# Fitting a minibinder to DnaA

A tryptophan, offering both a broad aromatic face and a hydrogen-bond donor, lay at the heart of a binding site on the chromosomal replication initiation ATPase DnaA of *Texcoconibacillus texcoconensis*.

Target sequence: MAENGNEWWNQVLKKISNEIPKPSFETWFVKTEAEIEGNTIIVKASNEFAADWIENRYKDFIFKTVKEVMGEGYEIHVDNSDKGNMRSEASSSLSEYEELKRLTRETINQVSELIEINKLQNAKIEALEKRISQLEAEK

Starting 64-residue binder: NISDEELRFMVGMVIEEYMEMLGGDDEDYDVEEIFQSLRKFMEEKNGKVTKSDVIEFIVLYLAN

Predicted complex (target, then binder):
Amino acid sequence: MAENGNEWWNQVLKKISNEIPKPSFETWFVKTEAEIEGNTIIVKASNEFAADWIENRYKDFIFKTVKEVMGEGYEIHVDNSDKGNMRSEASSSLSEYEELKRLTRETINQVSELIEINKLQNAKIEALEKRISQLEAEK
Amino acid sequence: NISDEELRFMVGMVIEEYMEMLGGDDEDYDVEEIFQSLRKFMEEKNGKVTKSDVIEFIVLYLAN
Repeated sequence: MAENGNEWWNQVLKKISNEIPKPSFETWFVKTEAEIEGNTIIVKASNEFAADWIENRYKDFIFKTVKEVMGEGYEIHVDNSDKGNMRSEASSSLSEYEELKRLTRETINQVSELIEINKLQNAKIEALEKRISQLEAEK
Repeated sequence: NISDEELRFMVGMVIEEYMEMLGGDDEDYDVEEIFQSLRKFMEEKNGKVTKSDVIEFIVLYLAN
């Protein structure tokens, strides 16, 4: 017996799951649904932040994957399924997306720098410990 | 206050940026494991943490 009308989306999700890291698939795609409206596929994310992230990071990837599964190109729109599929103000959401992305990248840089400094200090400590052990053994 | 759903998305966001910036390795990061550690951190702070604090926690977790 044929499944419901979302079998094509499940096939798309399966391909996506094989091509991106598991954490990314579980975060962004596991709870998505999709509908076809004319020449457009509307991907419905679970909330506004997820919708914005998917649209900014994965829209082209979804387009390619859909074309592989469906045999033709569809325009991809990503929407928030909360509150009846109404999109929030896009400019406000994009600003939040960019600020969190920027903050995250700055934090990664800062932590990476501190880790490097710590590694250099640990290497110096190890060298001093070896020297102390040599001096004690020569007594 | 930051909801559990939002925390999970922030975990995924930070993992994705971390892999992109520092070069991918093939390790699978466990979003749920990190989220549970983050929840414990938030409980210790009586839920009074900013999104910046959340990002920092996750970055430090990944760097460990």

All structures and outcomes here were predicted by computation, and remain plausible but untested.

That tryptophan, Trp53, met the binder's first helix, as did the target's Trp28, Phe49 and Arg57. The binder's third helix lay along a helical stretch of the target from Glu96 to Val111. Each trial made substitutions in the best binder so far, called the reference.

## Trial 1: M13F, K51A, E56S

First-helix Met13 nestled among the target's Trp28, Phe49, Trp53 and Leu100. In the third helix, Lys51 paired with target Glu96, and Glu56 grazed Thr107. The predicted effect on affinity was severely detrimental. No reliable bound arrangement emerged; a rigid ring crowding the aromatic cluster or the lost salt bridge could have been responsible.

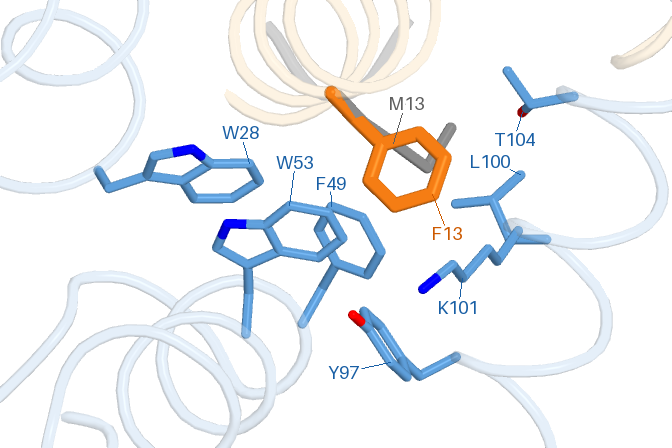
M13F, with the old side chain gray, the new one orange, and target residues including Trp28, Phe49 and Trp53 blue. Only one of the repeated predictions is pictured each time, with dashes for its possible hydrogen bonds; some don't hold up in repeat predictions, and the text doesn't count them.

## Trial 2: E6M

Glu6, early in the first helix, had no lasting contact with the target. With E6M, the complex was predicted to be more stable, and this design became the reference. Met6 lay against target Phe49, although the binder's Glu5 lost its hydrogen bond to target Asn47. A flexible, nonpolar side chain probably suited the aromatic ring better than a carboxylate did.

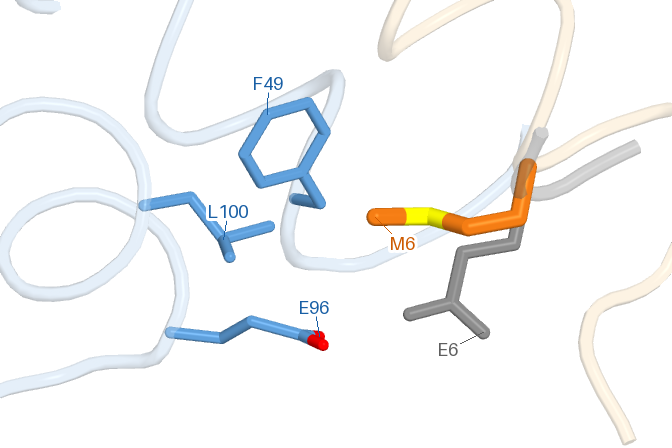
E6M beside target Phe49, Glu96 and Leu100.

## Trial 3: E16I

First-helix Glu16 hydrogen-bonded to the target's Ser24, Trp28, Trp53 and Tyr58 and formed a salt bridge with Arg57. The prediction classed E16I as strongly affinity-reducing. Ile16 retained only nonpolar contact with Trp53. The likely reason was that a hydrocarbon could neither accept hydrogen bonds from the surrounding donors nor balance the arginine's charge.

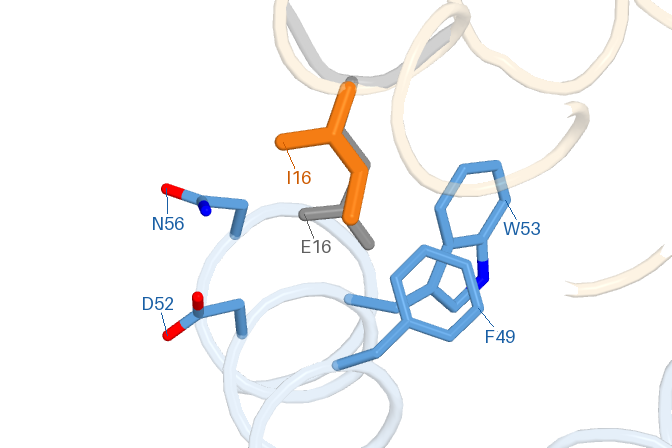
E16I near target Phe49 and Trp53, with the old binder laid onto the new pose.

## Trial 4: E5G, R8A, E17S

Along the first helix, Glu5 hydrogen-bonded to target Ser46 and Arg8 brushed Thr27. Glu17 formed salt bridges with target Arg57 and Arg105 while touching Trp53, Lys101 and Thr104. Carrying these substitutions, the binder was predicted to bind far worse than the reference. It could not be placed with confidence. Losing the bridges was a plausible cause, though glycine may also have loosened the helix.

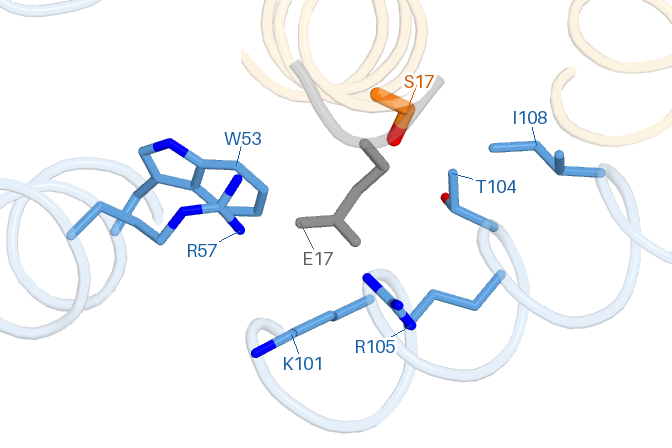
E17S among target Trp53, Arg57 and Arg105, with the variant laid onto the earlier pose.

## Trial 5: E5D, M13Q, E16V

The binder's Glu5 bonded to target Ser46, Met13 occupied the aromatic cluster, and Glu16 held the adjoining polar network. There was reason to expect much weaker binding after these substitutions. No convincing complex was found. Placing an amide among nonpolar groups and valine among hydrogen-bond donors probably mismatched both environments, but the effects could not be separated.

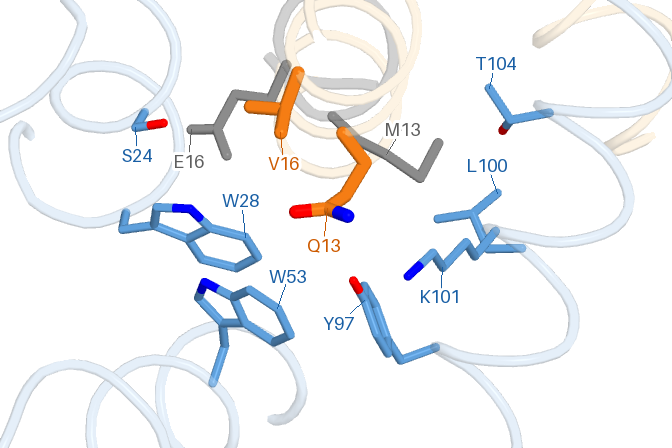
M13Q and E16V near target Ser24, Trp28, Trp53 and Leu100.

## Trial 6: D25E, S52A, E56L

Asp25, in a binder loop, had no steady partner, while third-helix Ser52 and Glu56 skimmed target Leu103 and Thr107, respectively. The computed effect on affinity was detrimental. Glu25 reached target Pro21, Leu56 settled on Thr107, and Ala52 remained marginal. These gains may have been outweighed by the first helix losing contacts with target Ser46 and Ala50.

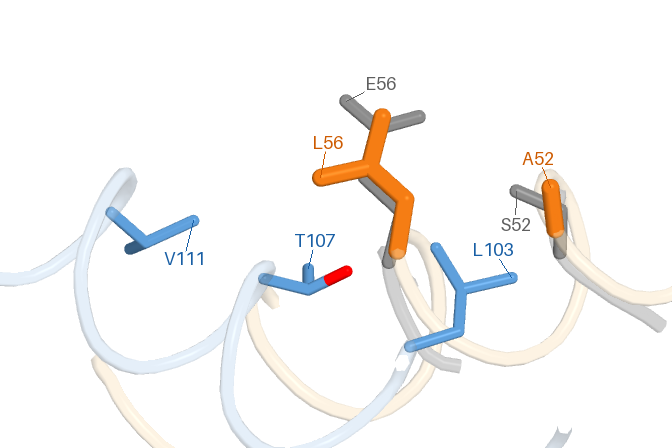
E56L and S52A opposite target Leu103, Thr107 and Val111.

## Trial 7: L22M

Leu22, late in the first helix, rested on target Ile108. With L22M, the modelled complex became less stable. Met22 kept that contact and added target Ser112, so the contacts did not explain the decline. Branched leucine may simply have fitted with less loss of flexibility.

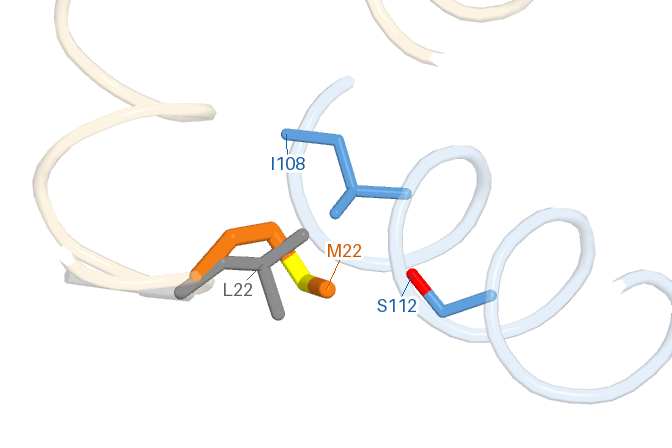
L22M beside target Ile108 and Ser112.

## Trial 8: F9N, V14M, D26F

First-helix Phe9 lay against the target's Thr27, Trp28, Asn47, Phe49 and Ala50. The binder's Val14 touched target Thr104, and its loop residue Asp26 touched Pro21. Together, the substitutions were predicted to be sharply affinity-reducing. Asn9 hydrogen-bonded to Asn47 but lost Thr27 and Ala50; Met14 kept Thr104, and Phe26 spanned target Pro21 and Pro23. Removing the ring at position 9 was one possible cause.

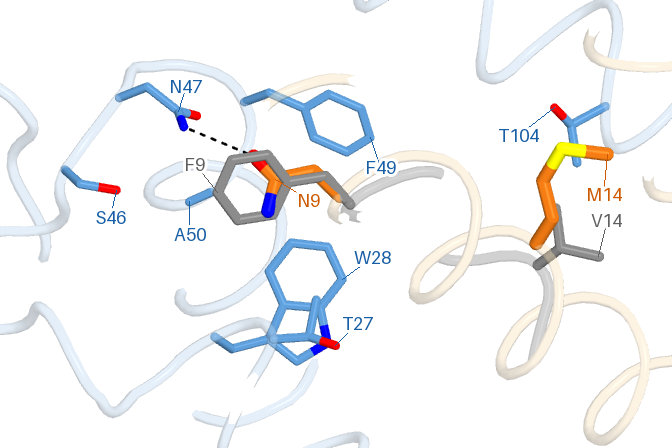
F9N and V14M with target Trp28, Asn47, Phe49 and Thr104.

## Trial 9: M6A

The binder's Met6, introduced earlier, leaned on target Phe49. Carrying M6A, the binder was expected to bind worse than the reference. Ala6 made no persistent contact. Since methionine outperformed both glutamate and alanine, this position appeared to need length as well as nonpolar character.

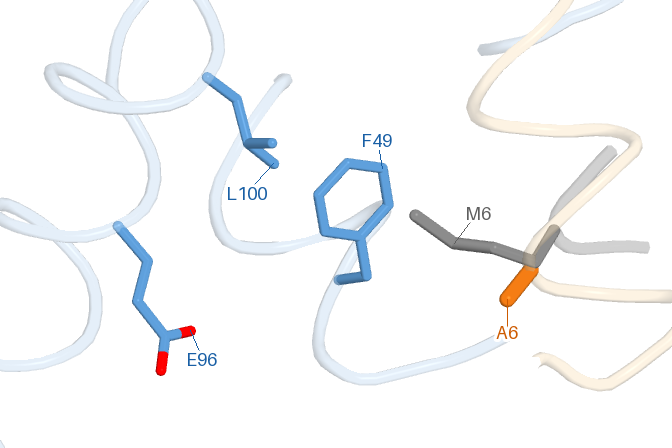
M6A near target Phe49, Glu96 and Leu100.

## Trial 10: D26S

Asp26, in the loop after the first helix, sat against target Pro21. The model gave reason to expect much weaker binding with D26S. Ser26 only grazed target Pro23, and the distant binder residues Glu5 and Phe9 lost contacts. Aspartate may have shaped the loop and thereby helped seat the whole binder.

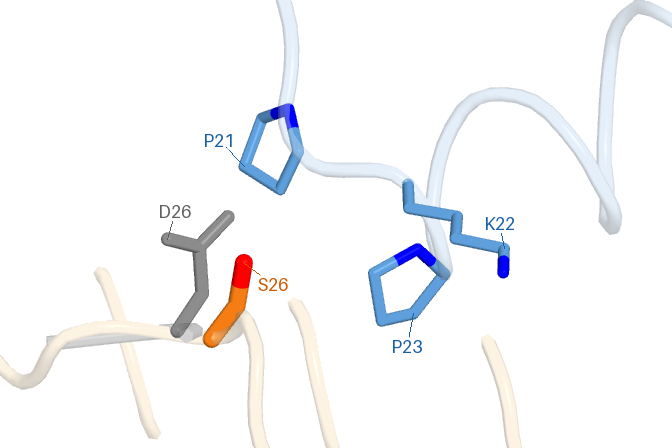
D26S beside target Pro21, Lys22 and Pro23.

## Trial 11: E5Y, Y18A, M21R

In the first helix, Glu5 bonded to target Ser46, Tyr18 touched Ile108, and Met21 touched both Arg105 and Ile108. The expected effect on affinity was highly detrimental. The binder's placement became uncertain. Alanine may have uncovered Ile108, and the new arginine may have repelled Arg105, but neither was tested alone.

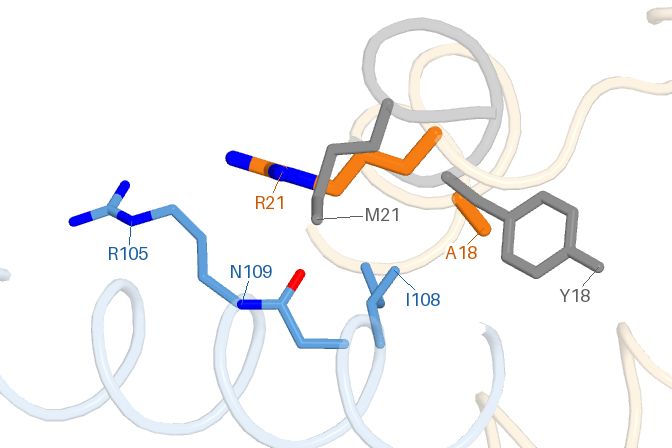
M21R and Y18A near target Arg105, Ile108 and Asn109.

## Trial 12: N1S, L22M, E33K

The binder's terminal Asn1 and second-helix Glu33 lacked stable target contacts, whereas Leu22 met target Ile108. With these substitutions, the complex was predicted to be far less stable. Met22 still met Ile108 and the other two stayed unengaged, while the first helix lost contacts with target Ser46, Asn47 and Ala50. The local contacts did not explain why this fared worse than L22M alone.

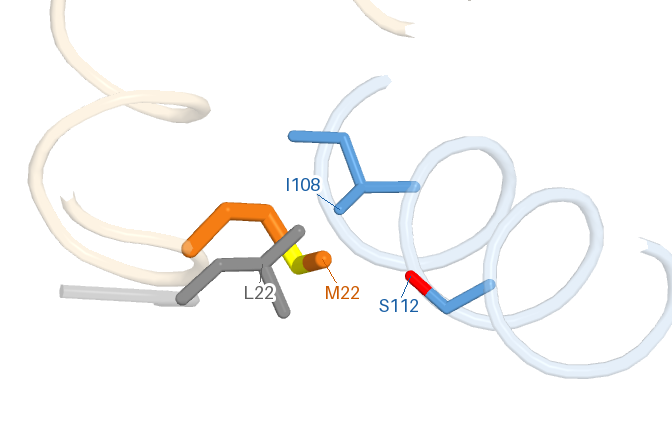
L22M with target Ile108 and Ser112.

## Trial 13: V14T, L22M, K51R

The binder's Val14 and Leu22 touched target Thr104 and Ile108, respectively, and Lys51 engaged Glu96 and Leu100. This conservative set was computed to be affinity-reducing. Each new residue kept those partners, but binder Met13 lost target Trp28. L22M, unfavorable by itself, could have accounted for the result.

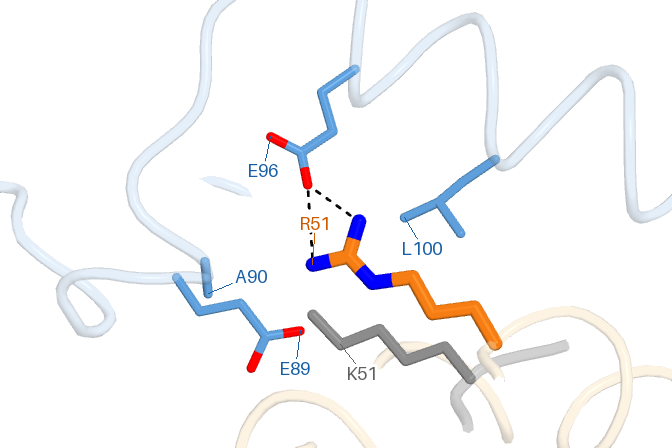
K51R near target Glu96 and Leu100.

## Trial 14: L22S, K51P, E56I

The binder's Leu22 covered target Ile108, Lys51 paired with Glu96, and Glu56 scarcely reached Thr107. Carrying the substitutions, the binder bound worse than the reference in the prediction. Ile56 gained firmer contact with Thr107, but Ser22 disengaged and Pro51 formed no salt bridge. Those losses probably exceeded the gain.

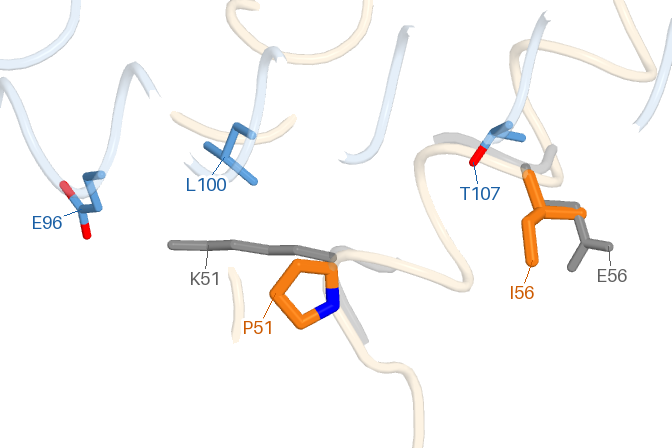
K51P and E56I opposite target Glu96, Leu100 and Thr107.

## Trial 15: R8F, R39K, G47N

First-helix Arg8 only brushed target Thr27; the binder's second-helix Arg39 and loop Gly47 had no regular target partners. There was reason to expect stronger binding from this combination, which became the reference. Phe8 rested against Thr27, while the other two remained off the interface. Its ring plausibly covered the threonine's methyl group, although the accompanying substitutions might have helped through the fold.

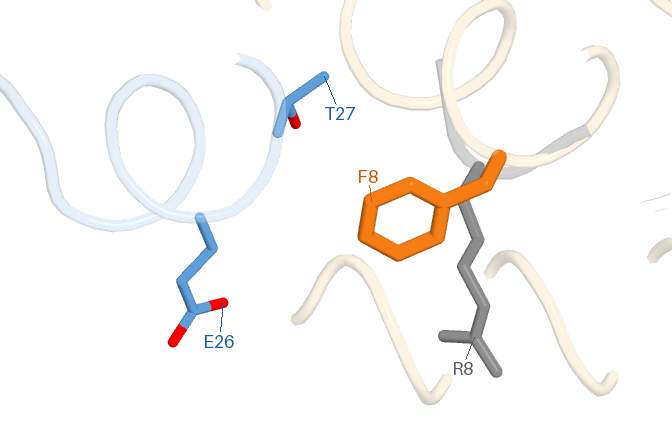
R8F beside target Glu26 and Thr27.

## Trial 16: F9Y

The binder's Phe9 still contacted target Thr27, Trp28, Asn47, Phe49 and Ala50. No appreciable effect on affinity was predicted for F9Y, and the reference was retained. Tyr9 preserved those contacts and added a hydrogen bond to target Ser46. That bond perhaps only repaid the cost of stripping water from the hydroxyl.

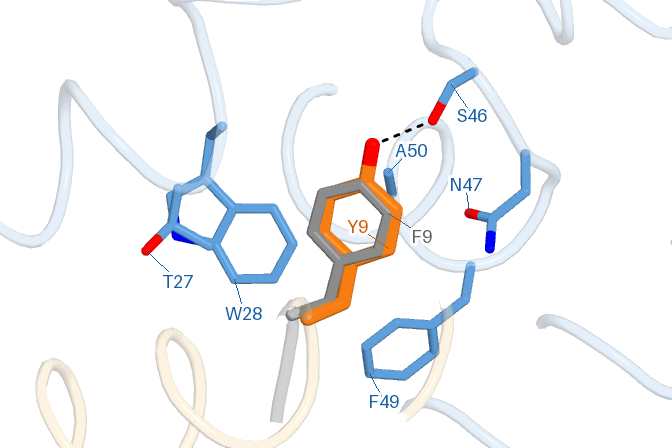
F9Y among target Thr27, Trp28, Ser46 and Phe49.

## What the target favored

The best design came from trial 15 and carried E6M, R8F, R39K and G47N. Its interface was modelled with confidence, and it was predicted to bind far better than the start.

Final sequence: NISDEMLFFMVGMVIEEYMEMLGGDDEDYDVEEIFQSLKKFMEEKNNKVTKSDVIEFIVLYLAN

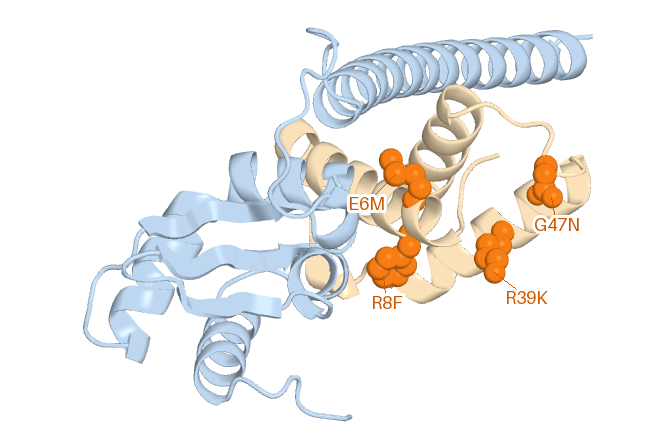
The final complex, with the target pale blue, the binder pale orange, and side chains differing from the start as orange spheres.

The predictions favored a first helix that combined nonpolar packing with well-placed acids. Against the target's aromatic cluster, this meant a long nonpolar residue at binder position 6 and phenylalanine or tyrosine at 9. Glu16 suited the donors around target Trp53, leucine was preferred to methionine at 22, and aspartate to serine at loop position 26.

Combined substitutions gave less certain support to the binder's Phe8 and Met13, to Glu17 between the target's arginines, to Tyr18 and Met21 over target Ile108, and to Lys51 opposite target Glu96. The binder's Ile55, Val59 and Leu60 supplied nonpolar third-helix contacts but were never varied.

The predictions disfavored replacing the central carboxylate with hydrocarbon and shortening side chains that reached nonpolar patches. Added contacts were no assurance of improvement, especially when established ones were lost.